The target was the copper chaperone PCu(A)C.

Target sequence: MRRLFALCLVTATLAACQQAELGANDAWVRLPAVTGRPGAAYLTIRGGSEPTTLVAVSSPAAIRTELHEMKQEGGMMTMAPRRDVAVPAGQTVELKPGGIHVMLYDISPSVRAGSAVPLKLSFADGRVLEVSAKVKAAGDAD

Starting nanobody, numbered sequentially along the chain: DVQLQASGGGSVQAGGSLRLSCVASQNIFSFAILGWYRQVPGSQRERVALIDFEDTDYAGSVEGRFTISRDNAKNSIYLQMNNLKPEDSAVYYCRAETSKSYWGQGTQVTVSS

Predicted structure:
Amino acid sequence: MRRLFALCLVTATLAACQQAELGANDAWVRLPAVTGRPGAAYLTIRGGSEPTTLVAVSSPAAIRTELHEMKQEGGMMTMAPRRDVAVPAGQTVELKPGGIHVMLYDISPSVRAGSAVPLKLSFADGRVLEVSAKVKAAGDAD
Amino acid sequence: DVQLQASGGGSVQAGGSLRLSCVASQNIFSFAILGWYRQVPGSQRERVALIDFEDTDYAGSVEGRFTISRDNAKNSIYLQMNNLKPEDSAVYYCRAETSKSYWGQGTQVTVSS
């Protein structure tokens, strides 16, 4: 009886700690289909125990980055810059095609499909996350 | 699941014109990388024209003769092909690319000498 109680307490404690952690996963970059044009980065952010705000995404693989959003307004899809992305506590926020994304300007010519590049996520509360993004080609014939 | 339907192919004399159309089953064309590709049997598929965000690009062999366009309201892309040559004869495929690729089934273009 004492051994089963101790195991349950440890299991419950570990589960609670994991649910509270700010994180990011499933990061990938699509290279531009036209050389010298911008690429795009996508990822998933998992909210921690406190609400926060993503204020920047950067990479050593690109000279400049911007947060952008595809929005449907008046029956048309538009792309507009965004200053930040709210990340509510305990919620998942997706940066995906057709939604919020990161524009990558002047991607280093050494970056190749099948490689990985780091993305640095900066939050309003001063936290920084780094994730590895899988690089994908775009627009090439199969 | 997204399905693309290409149409508008046919037979034409050299110097003629054709307009290809591609309609998507879902609203994907406003944000996907959009393109036309062609393949002659026994050869690799080649990129002909594409749209990436607001940028267009063409293969050198078709530049100045072909024009890709998009109509988001009709969920369609087009390829206007002018001054057609026998070497433009191929099966033409439309494509929409996001995290994965969606291909049309193709439409045959045949240009006679």

All structures and binding changes here came from computational predictions for each variant, with nothing measured.

The first trial made the binder mutations Ser30→Gly/Ile33→Ala/Thr98→Gly, and predicted affinity was far lower. In CDR1, Ser30 had rested against target Met77 and Ile33 against target Arg30 and Ala33, while Thr98 in CDR3 had grazed target Trp28 and Pro97. The variant could not be placed reliably, so its contacts were unknown. Trimming these side chains while adding two glycines may have left the loops too flexible.

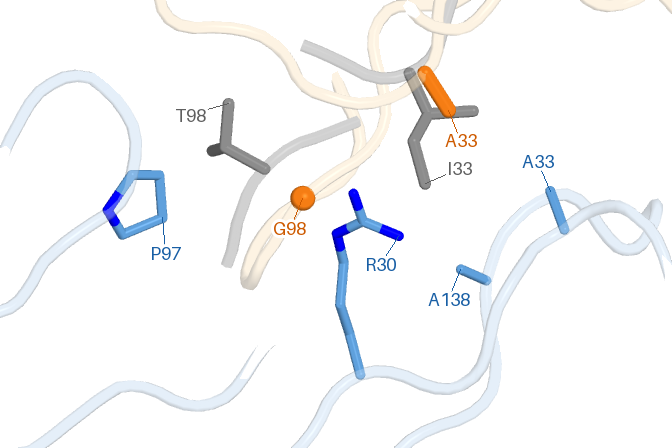
Ile33→Ala/Thr98→Gly overlaid on the earlier pose, with old side chains gray, new ones orange, and target Arg30, Ala33, Pro97 and Ala138 blue. Throughout, dashed lines are the polar contacts of just the one model drawn; the description keeps to bonds found in a majority of the models.

Trial 2, again from the starting design, was Ser30→Gly/Ile33→Ala/Ser99→Arg, which was predicted to boost binding. Arg99 kept serine's contact with target Trp28 and added a salt bridge to target Asp26 and a backbone hydrogen bond to target Lys136, despite the like charge of target Lys134 nearby. Binder Gly30 and Ala33 made only glancing contact, and CDR1 traded Phe31 against target Pro97 and Gly98 for Phe29 against target Lys71, Gln72 and Met77. Since the first trial shared both CDR1 mutations, perhaps Thr98→Gly had been costly there, or Arg99 compensated here. This variant became the current lead.

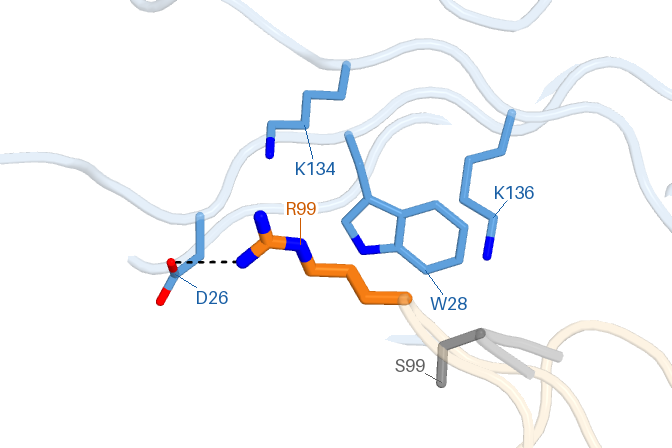
Ser99→Arg with target Asp26, Trp28, Lys134 and Lys136.

With Asp52→Glu/Arg95→Phe in trial 3, the nanobody was predicted to bind much more tightly. Asp52 in CDR2 had by then lost its original salt bridge to target Arg30. Glutamate, one methylene longer, restored it and kept the hydrogen bond to the backbone of target Ala33. In CDR3, Phe95 lay against target Gly139, giving up arginine's hydrogen bonds to that loop and its salt bridge to target Asp142. Binder Phe53 also gained contact with target Met79. Better reach toward Arg30 was a plausible reason for the gain, though neither mutation was tested alone. Both were carried into the current lead.

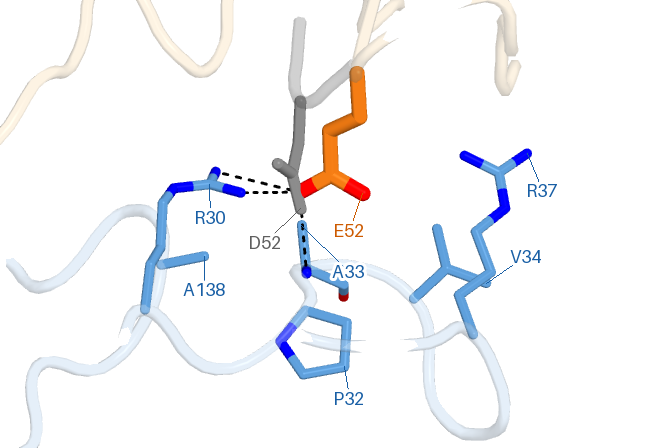
Asp52→Glu with target Arg30, Pro32, Ala33 and Val34.

Trial 4 combined Glu52→Asp/Thr56→Lys/Arg99→Ala, and the predicted effect was strongly negative. In the current lead, Thr56 made a backbone hydrogen bond with target Arg37, and Arg99 retained only its packing on target Trp28. No dependable complex emerged, but the shorter acid may have reached target Arg30 less easily, lysine may have repelled Arg37, and alanine offered little to cover Trp28.

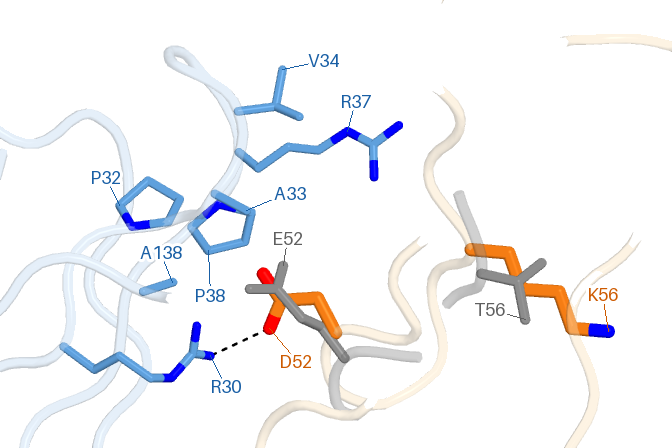
Glu52→Asp/Thr56→Lys near target Arg30, Ala33, Val34 and Arg37.

Ala33→Gly/Thr98→Ile/Arg99→Leu, in trial 5, was predicted to diminish binding sharply. Binder Ala33 had only brushed target Arg30, as Thr98 had target Trp28 and Lys136, so the clearest contact at stake was Arg99 on Trp28. With the new pose uncertain, one could only infer that leucine substituted poorly for a long cationic side chain beside an aromatic ring, or that glycine loosened CDR1.

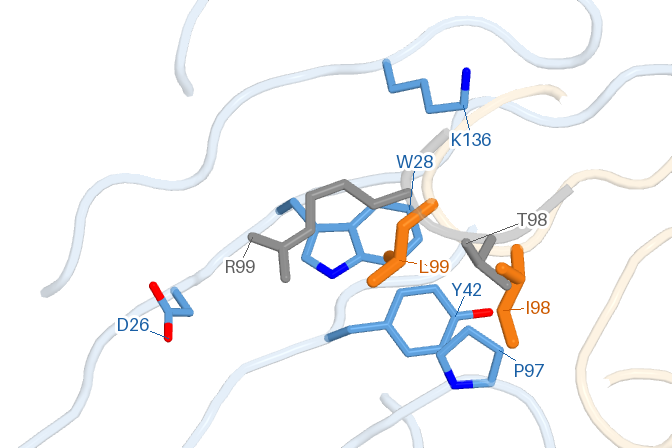
Thr98→Ile/Arg99→Leu overlaid on the earlier pose, beside target Trp28, Pro97 and Lys136.

Trial 6 used Glu52→Ile/Arg99→Tyr and gave much lower predicted affinity. Isoleucine's side chain could supply neither the salt bridge to target Arg30 nor the hydrogen bond to target Ala33. Tyrosine could in principle stack on target Trp28, but there was no trustworthy structure to show whether it did.

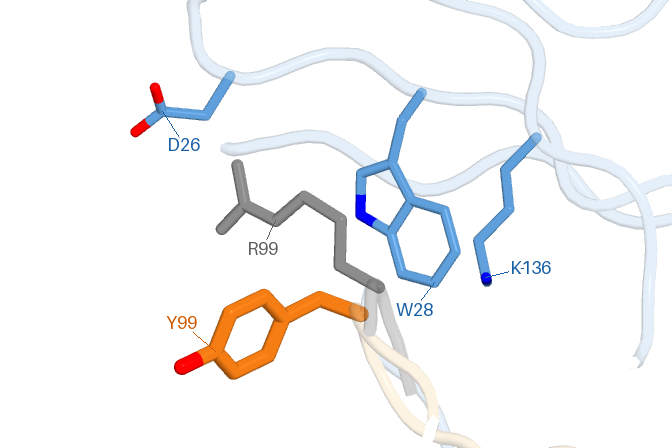
Arg99→Tyr superimposed on the earlier pose, with target Asp26, Trp28 and Lys136.

For trial 7, Glu52→Lys/Glu54→Trp/Lys100→Gln, the predicted effect was large and negative. Glu54 had lain along target Thr78 and Met79, hydrogen bonding to the latter's backbone, whereas Lys100 had hardly reached target Lys136. The variant's placement was unresolved. Likely liabilities were a positive charge at binder position 52 facing target Arg30 and a bulky ring replacing Glu54's hydrogen bond acceptor.

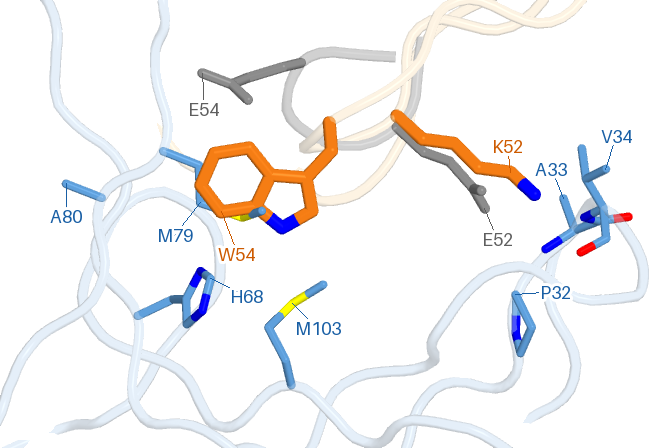
Glu52→Lys/Glu54→Trp overlaid on the earlier pose, near target Ala33, His68, Met79 and Met103.

Trial 8 introduced Leu50→Ile/Glu52→Gly, and this variant was predicted to bind far more weakly. Leu50 had merely skimmed target Ala33, while glycine removed the whole side chain that engaged target Arg30 and Ala33. That loss seemed the likelier cause, although no convincing pose was available and the mutations were not separated.

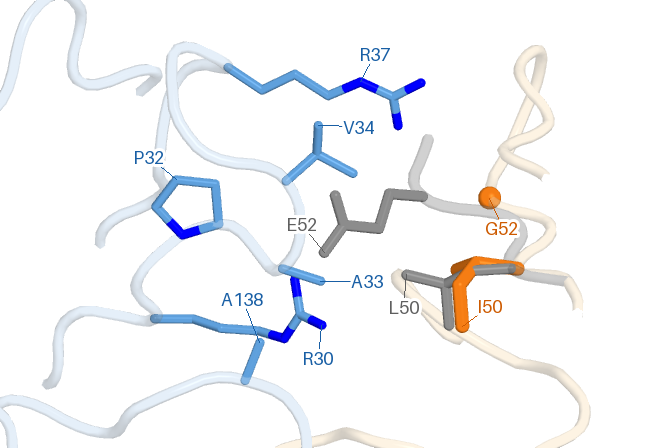
Leu50→Ile/Glu52→Gly placed on the earlier pose, with target Arg30, Ala33 and Val34.

In trial 9, Phe53→Ile/Arg99→Trp lowered predicted affinity greatly. Phe53 in CDR2 had nestled among target Ala40, Met70, Met79, His101 and Met103, a largely nonpolar patch on the strands. Methionines pack well around aromatic rings, so the smaller, branched isoleucine may have filled this site poorly. Tryptophan might also have crowded target Trp28, but the complex was too uncertain to tell.

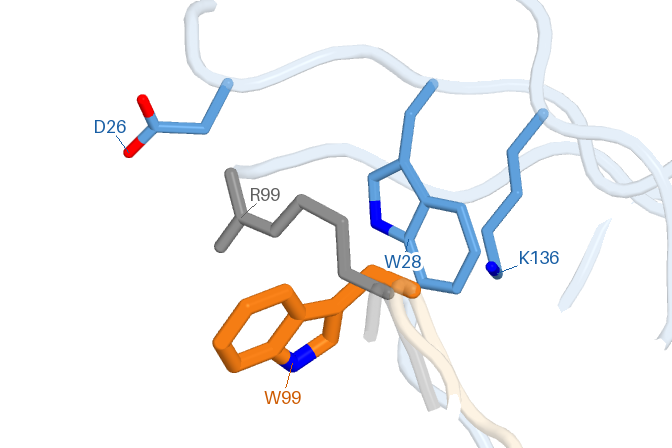
Arg99→Trp overlaid on the earlier pose, beside target Asp26, Trp28 and Lys136.

Trial 10, Phe29→Tyr/Glu97→Phe/Ser101→Lys, was predicted to diminish binding substantially. Tyr29 kept target Met77 and added hydrogen bonds to the backbones of target Gln72 and Gly98. Lys101 swapped serine's hydrogen bond to target Lys136 for one to the backbone of target Asp140. Phe97 pressed against target Trp28, Arg30, Lys136 and Ala138, but forfeited glutamate's salt bridges to Arg30 and Lys136 and its hydrogen bond to the backbone of target Gly139. The added contacts probably could not make up for removing an acid from between positive charges.

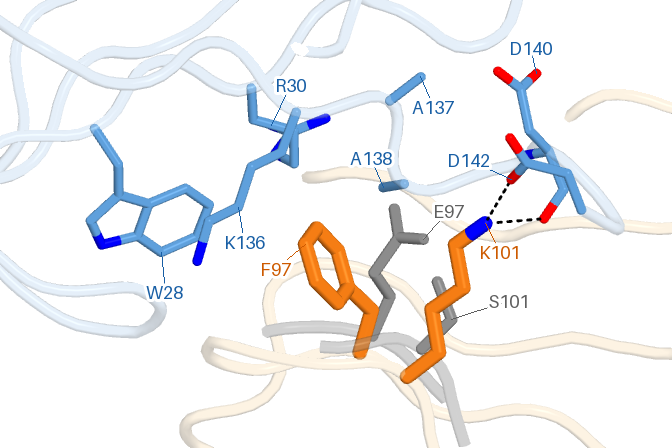
Glu97→Phe/Ser101→Lys with target Trp28, Arg30, Lys136 and Asp140.

Gly30→Pro/Leu50→Met/Glu54→His followed in trial 11, with a strongly negative predicted effect. Pro30 formed a main-chain hydrogen bond with target Gly98, and Met50 settled against target Ala33. His54 still touched target Met79 but lost the hydrogen bond to its backbone and the contact with target Thr78. Elsewhere, binder Ala32 left target Pro97, and target Arg37 exchanged packing with binder Asp55 for a salt bridge with binder Asp57. These mixed changes did not clearly explain so large a drop.

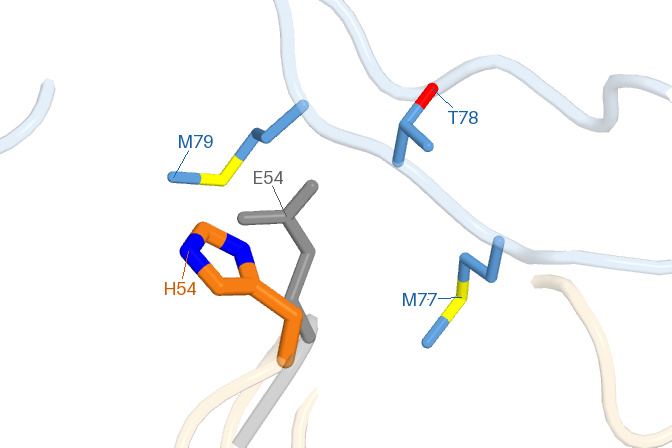
Glu54→His alongside target Met77, Thr78 and Met79.

After Glu54→Tyr/Glu97→Tyr/Arg99→Thr in trial 12, predicted affinity was far lower. Neutral rings replaced both the acid that bonded to the backbone of target Met79 and the acid that paired with target Arg30 and Lys136, while threonine offered less reach toward target Trp28. No reliable binding mode was found, and any of these could have contributed.

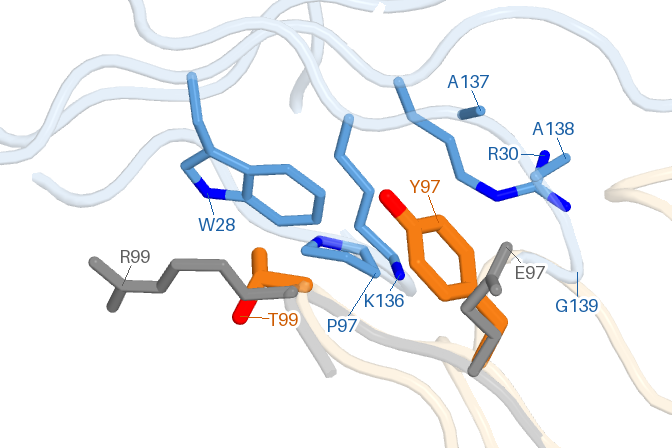
Glu97→Tyr/Arg99→Thr superimposed on the earlier pose, with target Trp28, Arg30, Lys136 and Gly139.

Trial 13's variant, Phe53→Val/Asp55→Gly/Phe95→Met, was predicted to bind much more weakly. Its geometry remained unsettled, but valine was probably too small for the target's methionine-rich patch. Glycine also removed the side chain that had leaned on target Arg37, and flexible methionine may have covered target Gly139 less well than a flat ring.

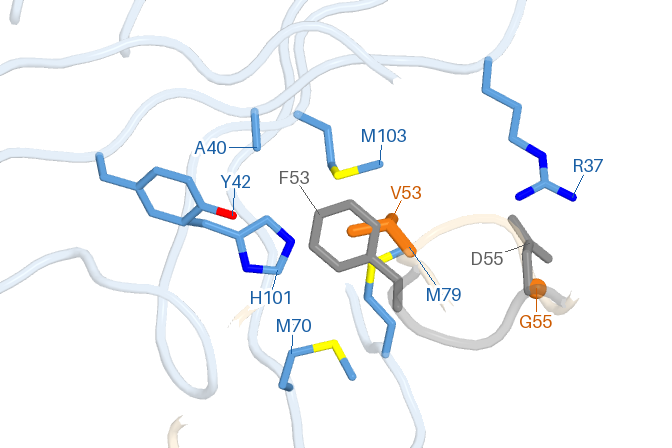
Phe53→Val/Asp55→Gly overlaid on the earlier pose, near target Arg37, Met70, Met79 and Met103.

Trial 14 tested Ala33→Asp/Phe53→His, a pair predicted to diminish binding severely. An acid at binder position 33 might have paired with nearby target Arg30, but no credible pose supported that, and it could instead have repelled binder Glu52 and Glu97. Histidine kept a ring at position 53, though a smaller, more polar one that presumably suited the target's methionines less.

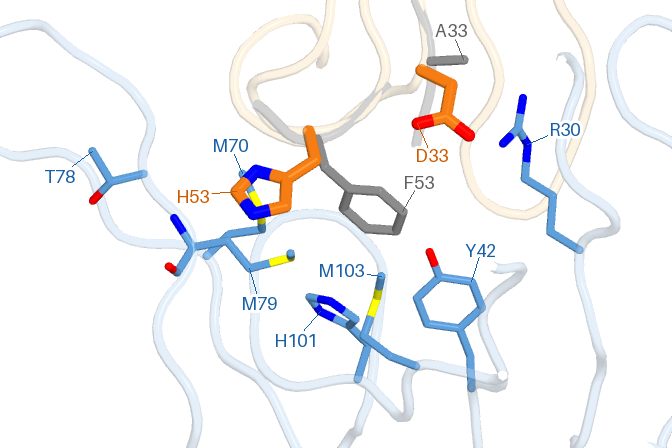
Ala33→Asp/Phe53→His placed on the earlier pose, with target Arg30, Met70, Met79 and His101.

In trial 15, Phe29→Val/Ala32→Gly/Ser101→Ala left predicted affinity much lower. Phe29 had contacted target Met77, Ala32 had sat against target Pro97, and Ser101 had hydrogen bonded to target Lys136. The new contacts could not be established, but each mutation removed interacting atoms, and the losses may have added up.

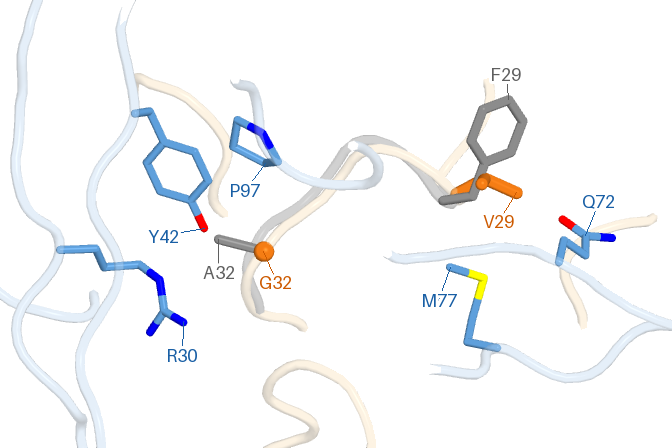
Phe29→Val/Ala32→Gly near target Gln72, Met77 and Pro97.

The best design overall was therefore the one from trial 3, carrying Ser30→Gly/Ile33→Ala/Asp52→Glu/Arg95→Phe/Ser99→Arg. Its interface was modelled with confidence, and its predicted affinity was far higher than the starting nanobody's.

Final sequence: DVQLQASGGGSVQAGGSLRLSCVASQNIFGFAALGWYRQVPGSQRERVALIEFEDTDYAGSVEGRFTISRDNAKNSIYLQMNNLKPEDSAVYYCFAETRKSYWGQGTQVTVSS

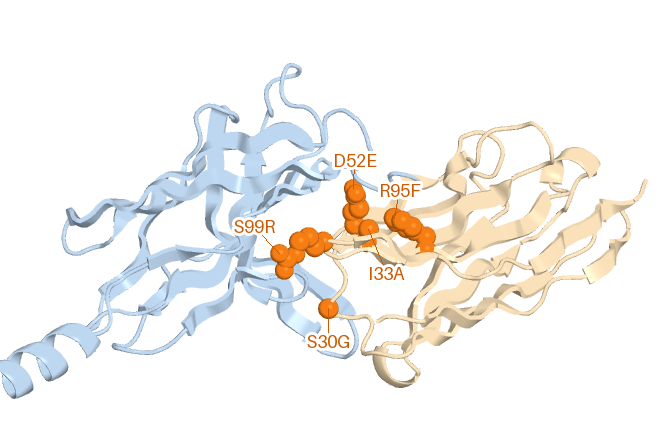
The whole final complex, with the target pale blue, the binder pale orange, and side chains that differ from the start as orange spheres.

For this target, the predictions favored glutamates at binder positions 52 and 97, the first pairing with target Arg30 and the second with both Arg30 and Lys136. They also favored a large nonpolar ring, Phe53, in the patch around target Met70, Met79 and Met103. Supporting these were binder Arg99 on target Trp28, Phe95 on target Gly139 and Phe29 on target Met77, plus hydrogen bonds from Glu54 to the backbone of target Met79 and from Ser101 to target Lys136.

The predictions disfavored variants that neutralized or reversed those acids, shrank Phe53, replaced Arg99 or put further glycines into the loops. Because every trial changed several residues, these preferences for individual positions remained inferences.